Shaping a minibinder for a phage tail collar protein

The starting design is a 70-residue minibinder, a helix and three strands, set against a phage tail collar domain-containing protein from Pseudomonadota.

Target: MKTALLAAAIATLAAPMPAYAGNDPFVGEIMLFSARYCPEDWVEADGRLLPIRGYDVLYTLLGNSYGGDGKTNFALPDLRKAIPAAATDQQKQLRYCIAMRGDYPRHP

Starting design: HHHHHRSPEERQRILAELLRIAQEIIRRIGGAELRHIRIQPLDPDGTLFLVRVYYIRDGREYYEEFRYRN

On the binder's helix, Pro8 and Arg11 lie against target Ser65 and Tyr66, while Leu15 and Leu19 cover a patch formed by target Ile30, Pro77, Leu79 and Tyr96. The first strand pairs with the target's backbone at Ile30, and binder Arg38 makes a salt bridge to target Glu29. The other strands touch the target around Met17 to Tyr20.

All structures and binding effects here are computed and would need checking by experiment. Each variant adds mutations to the template, the best design so far, and is compared with it.

1. Q: What does Pro8Arg + Gln12Asn + Gln40Arg + Asp43Asn do? A: Predicted affinity increases, and this variant becomes the template. Binder position 40 had no steady contact, but as arginine it lies on target Phe26, forms a salt bridge with Glu29 and hydrogen-bonds to the Asp24 backbone. Binder Asn43 reaches target Pro108, Asn12 keeps the hydrogen bond to the target's Asp78 backbone, and Arg8 holds target Tyr66 but leaves Ser65. The new charge pair is an attractive explanation, though several mutations arrive together and the binder also shifts.

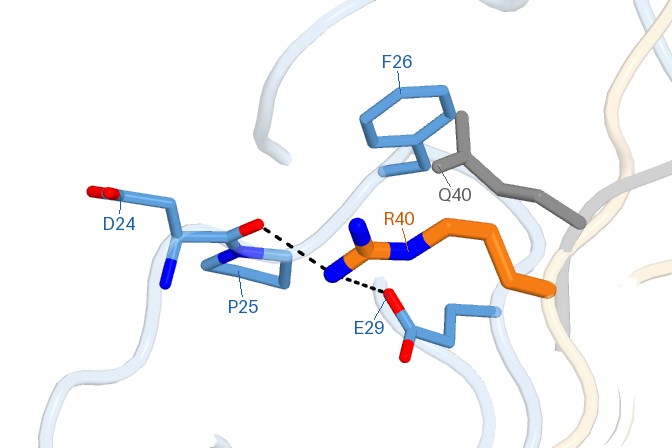
Gln40Arg beside target Asp24, Pro25, Phe26 and Glu29, with the old side chain gray, the new one orange and target residues blue. Dashes in these pictures mark polar contacts in a single prediction; the text follows the consensus of the predictions, so the two can differ.

2. Q: How does Leu15Tyr + Pro41Lys fare? A: The pair is expected to hurt and is dropped. In the template, binder Leu15 nestles among target Ile30, Tyr66, Pro77 and Leu79, and binder Pro41 rests on target Gly28, Glu29 and Pro105. The variant has no reliable placement. Tyrosine may be too bulky or polar for that hollow, or flexible lysine may replace proline poorly.

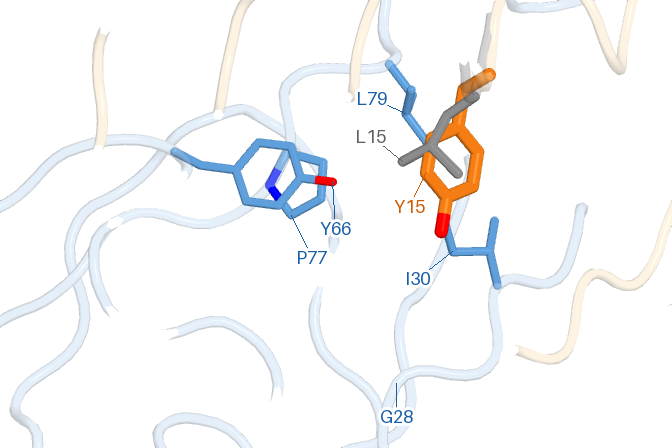
Leu15Tyr, overlaid on the template's pose, among target Ile30, Tyr66, Pro77 and Leu79.

3. Q: What about Arg40Met alone? A: Predicted affinity decreases, so arginine stays. No trustworthy model of the complex emerges. Methionine is long enough that it might still cover target Phe26, but it cannot pair with Glu29 or donate a hydrogen bond to the Asp24 backbone. This suggests that arginine's charged tip matters here.

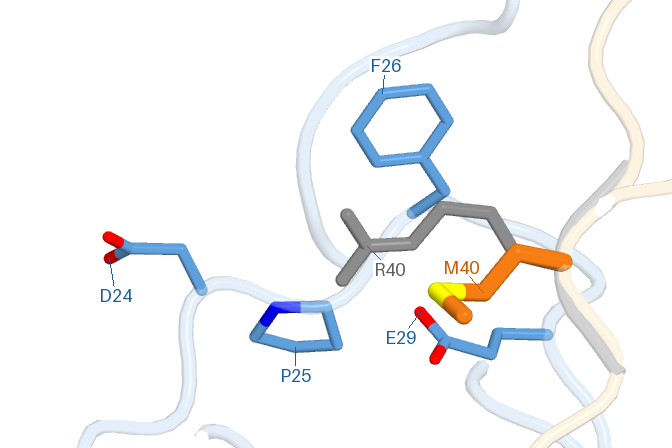
Arg40Met, overlaid on the template's pose, near target Asp24, Phe26 and Glu29.

4. Q: What follows from Arg11Val + Pro41Ala + Pro44Gln + Tyr54Trp? A: The set is expected to hurt and is not kept. Each original residue touches the target: Arg11 at target Ser65 and Tyr66, Pro41 around Gly28, Pro44 at Tyr104, Pro105 and His107, and Tyr54 at Tyr20. With the variant's position uncertain, the loss cannot be traced to any one of them.

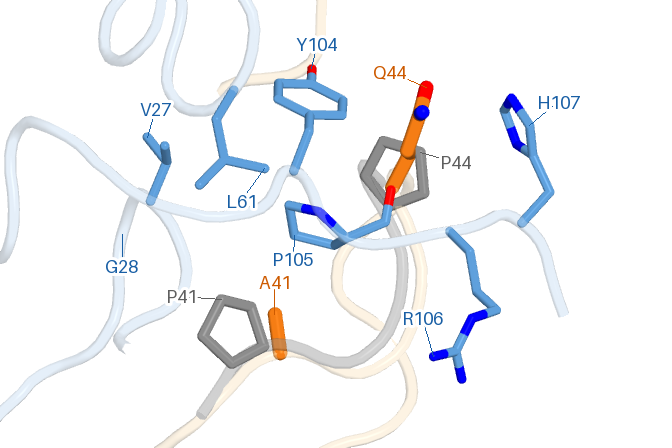
Pro44Gln and Pro41Ala, overlaid on the template's pose, near target Gly28, Tyr104, Pro105 and His107.

5. Q: And Ile39Asn + Glu61Met? A: Predicted affinity decreases sharply, and the template stands. Binder Ile39 pairs backbone to backbone with target Ile30, whereas binder Glu61 has no steady contact. The variant finds no dependable fit. Asparagine favors strands much less than isoleucine and may unsettle the pairing, although it is not tested alone.

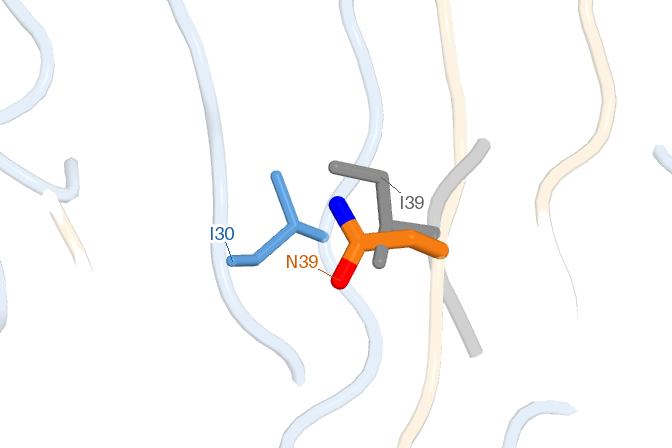
Ile39Asn, overlaid on the template's pose, next to target Ile30.

6. Q: What is the effect of Leu15Gln? A: This single mutation is expected to hurt badly and is discarded. Leucine's contacts with target Ile30, Tyr66, Pro77 and Leu79 give way to an unreliable model. Glutamine is similar in size, so the likely trouble is burying a polar amide against a largely hydrophobic surface.

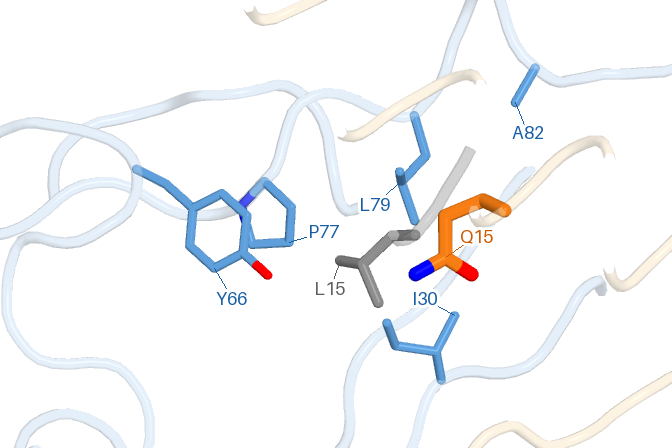
Leu15Gln with target Ile30, Tyr66, Pro77, Leu79 and Ala82.

7. Q: Where does Arg28Lys + Pro44Thr lead? A: Predicted affinity increases, and both mutations enter the template. Binder position 28 has no steady contact before or after. In the binder's loop, Thr44 keeps proline's contacts with target Tyr104 and Pro105 and adds a backbone hydrogen bond with His107. Threonine has the backbone NH that proline lacks, which makes it the plausible, though unisolated, source of the gain.

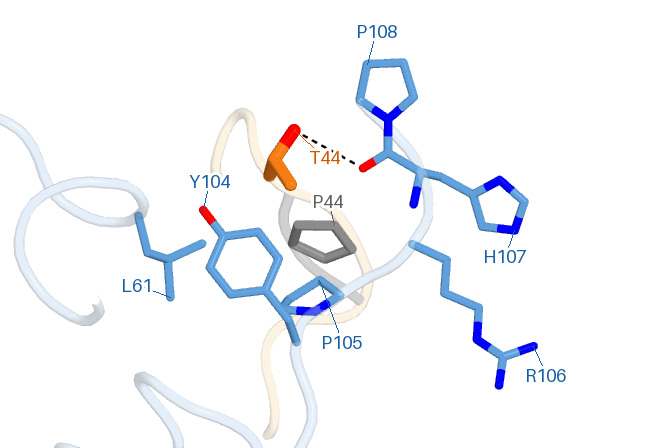
Pro44Thr beside target Tyr104, Pro105, His107 and Pro108.

8. Q: How does Asn12Asp + Leu19Asp compare? A: A large decrease in predicted affinity rules it out. Binder Asn12 hydrogen-bonds to the backbone of target Asp78, and binder Leu19 lies on target Leu79, Ala82 and Tyr96. The variant cannot be placed with confidence. One new carboxylate would sit near an acidic residue and the other on a hydrophobic patch, and either could be costly.

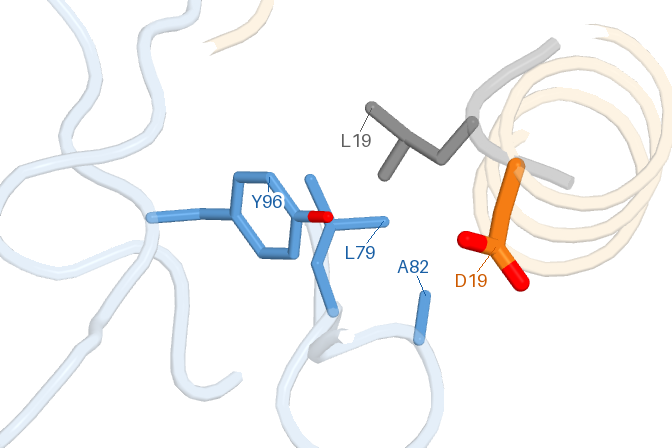
Leu19Asp, overlaid on the template's pose, near target Leu79, Ala82 and Tyr96.

9. Q: What happens with Leu19Ala + Gly46Leu? A: The pair is expected to help greatly and becomes the template. Binder Gly46 had no steady contact, but leucine there reaches target Leu61 and Leu62, a good hydrophobic match. Binder Ala19 retains only target Tyr96, and binder Gln23 regains a hydrogen bond to that tyrosine, lost in the first variant. The added loop contact, a helix with more room to settle, or both could be responsible.

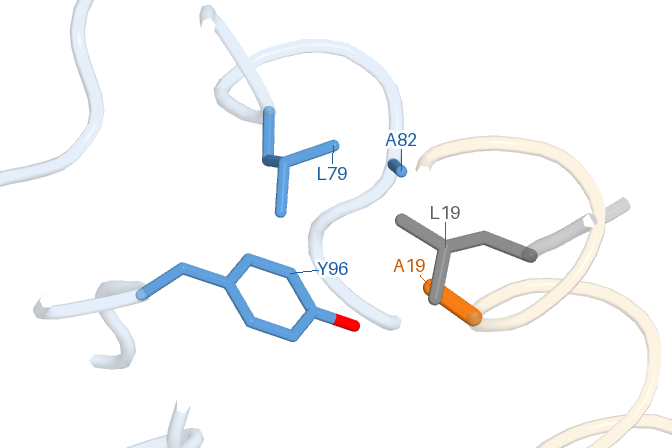
Leu19Ala with target Leu79, Ala82 and Tyr96.

10. Q: What comes of Ile37Val + Arg40Glu + Thr44Pro + Tyr55Phe? A: Predicted affinity decreases steeply, and none is carried forward. No credible binding geometry emerges. Binder Glu40 would face target Glu29 with a like charge, and proline at 44 probably forfeits the backbone bond to target His107. Valine trims a side chain resting on target Leu32, while binder Tyr55 only grazed target Ala14. The first two changes are the likeliest causes, given earlier variants.

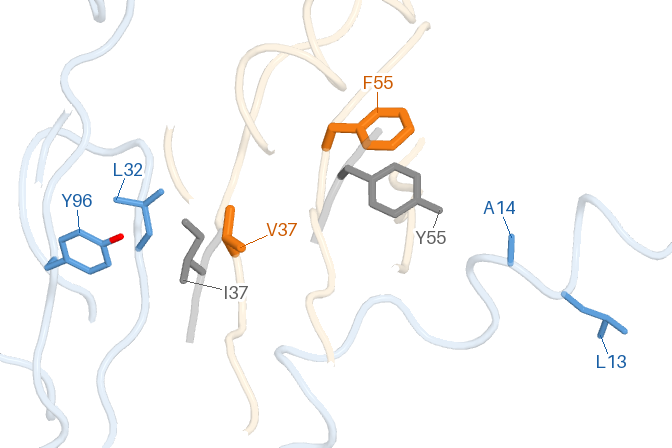
Ile37Val and Tyr55Phe with target Leu13, Ala14, Leu32 and Tyr96.

11. Q: What does Arg57Glu + Tyr63Arg change? A: It is expected to hurt, so the template is unchanged. Binder position 57 stays off the interface, and position 63 only brushes the target near Ala14 in either form. The binder shifts, however: its Asn12 loses the bond to target Asp78, and its Leu15 trades target Ile30 for Leu79. The mutated residues' own contacts do not explain this.

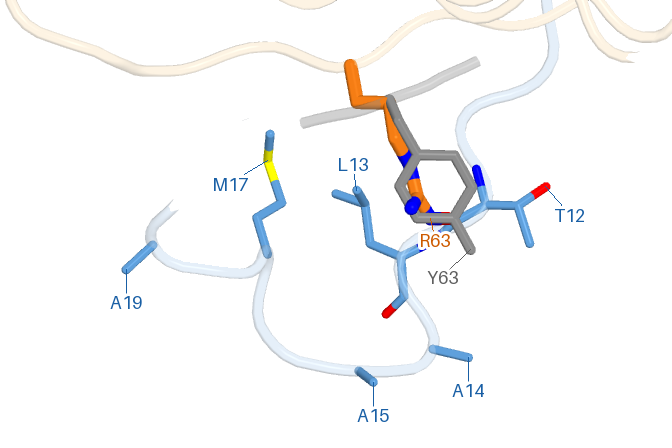
Tyr63Arg near target Leu13, Ala14, Ala15 and Met17.

12. Q: What is the result of Asn12Phe + Ala19Leu? A: Predicted affinity decreases greatly, and the pair is set aside. The modelled placement is too uncertain to read. Phenylalanine's side chain cannot make the hydrogen bond that binder Asn12 offers target Asp78. Leucine would put bulk back against target Tyr96, but earlier templates accommodated it, so phenylalanine is the stronger suspect.

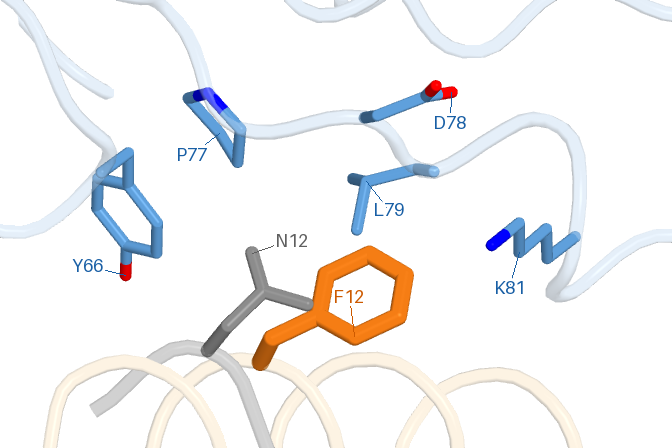
Asn12Phe with target Tyr66, Pro77, Asp78, Leu79 and Lys81.

13. Q: What does Lys28Asn do alone? A: Predicted affinity is essentially unchanged, and lysine stays. Neither side chain steadily touches the target, so this helix position seems to matter little to the interface.

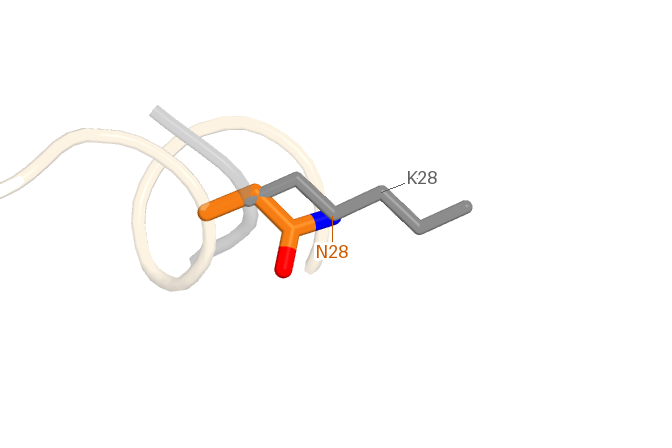
Lys28Asn, with no target residue close enough to be drawn.

14. Q: How about Ala19Phe + Glu61Asp? A: This pair is expected to hurt and is left behind. Binder Phe19 reaches beyond target Tyr96 to Ile30 and Met31, and binder Asp61 touches target Ala19. But the binder moves, its Gln23 losing hydrogen bonds to target Ala82 and Tyr96 and its Leu34 leaving target Pro84. The large ring may push the helix out of place, so extra contacts at one position need not pay.

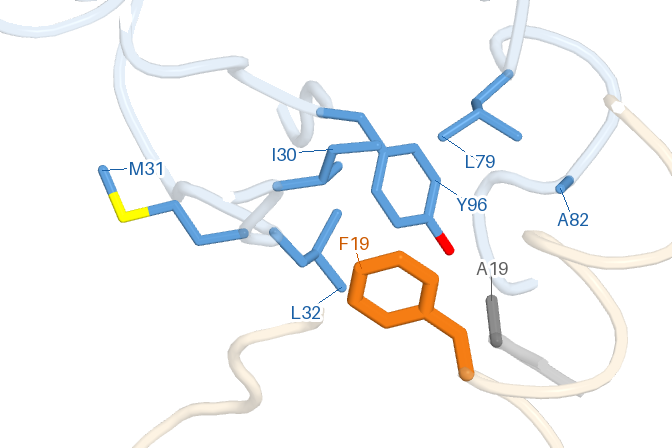
Ala19Phe among target Ile30, Met31, Leu79, Ala82 and Tyr96.

15. Q: What follows Gln23Val + Ile37Leu? A: Predicted affinity holds about level, and the template is retained. Binder Val23 still touches target Pro84 but gives up glutamine's hydrogen bonds to Ala82 and Tyr96. Binder Leu37 preserves the backbone pairing with target Leu32 and reaches Tyr96, which binder Ala19 no longer touches. Gains and losses may cancel, or neither may matter much.

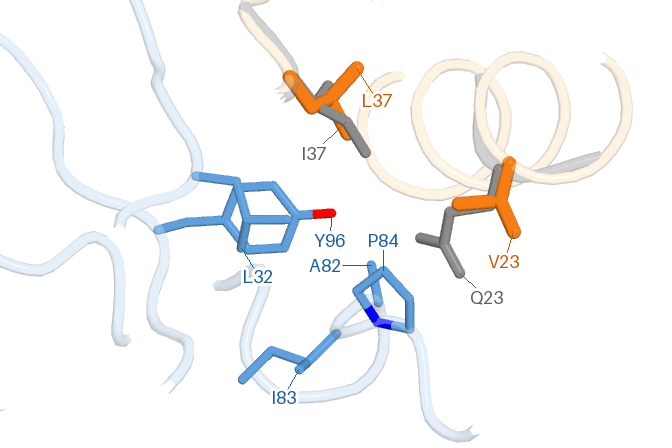
Ile37Leu and Gln23Val with target Leu32, Ala82, Pro84 and Tyr96.

16. Q: What is the outcome of Ala16Ile? A: It is expected to help and joins the template. Alanine only skimmed target Leu79 and Ala82, whereas isoleucine sits firmly on Ala82. Binder Leu15 also recovers target Leu79, binder Arg20 bonds to the backbone of target Lys81, and binder His36 meets target Tyr20. The larger hydrophobic side chain appears to fill a gap and seat the helix more snugly.

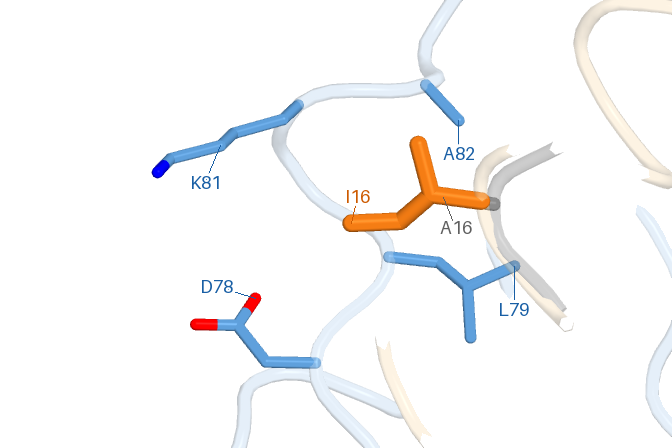
Ala16Ile beside target Asp78, Leu79, Lys81 and Ala82.

17. Q: And Glu61Leu + Asn70Trp? A: Predicted affinity stays about the same, and neither is adopted. Binder position 61, previously without a steady contact, now touches target Tyr20, while position 70 remains away from the target. The new contact at the edge of the site seems to add little.

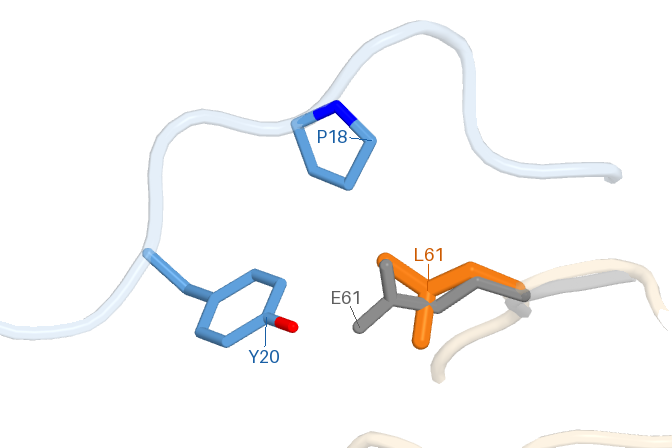
Glu61Leu near target Pro18 and Tyr20, with the template overlaid on the variant's pose.

The best design overall is variant 16, which carries Pro8Arg + Gln12Asn + Ala16Ile + Leu19Ala + Arg28Lys + Gln40Arg + Asp43Asn + Pro44Thr + Gly46Leu. Its interface is modelled with confidence, and its predicted affinity is far above that of the starting design.

Final design: HHHHHRSREERNRILIELARIAQEIIRKIGGAELRHIRIRPLNTDLTLFLVRVYYIRDGREYYEEFRYRN

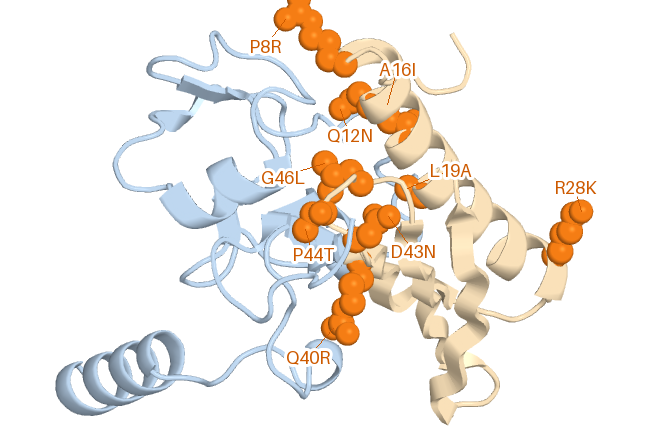
The whole final complex, with the target pale blue, the binder pale orange and side chains that differ from the start as orange spheres.

What does this target want from a binder? On the helix, the predictions favor leucine at 15 against target Tyr66, Pro77 and Leu79, and a hydrophobic residue such as isoleucine at 16 against target Ala82. They also lean toward a neutral hydrogen-bond donor at 12 for the target's Asp78 backbone and a small residue at 19 beside target Tyr96, although these were tested only in combinations.

On the first strand, they favor strand-forming residues at 37 and 39 to pair with target Leu32 and Ile30, and arginine at 40, which joins binder Arg38 at target Glu29. In the following loop, the favored designs carry threonine at 44, bonded through its backbone to target His107, and leucine at 46 on target Leu61 and Leu62, again from combined mutations.

The clearest things to avoid, by these predictions, are a polar side chain at 15 and loss of the positive charge at 40. Acidic or bulky aromatic residues at 12 and 19 also appear only in variants predicted to bind more weakly, and changes at outlying positions such as 28, 61 and 70 show little promise.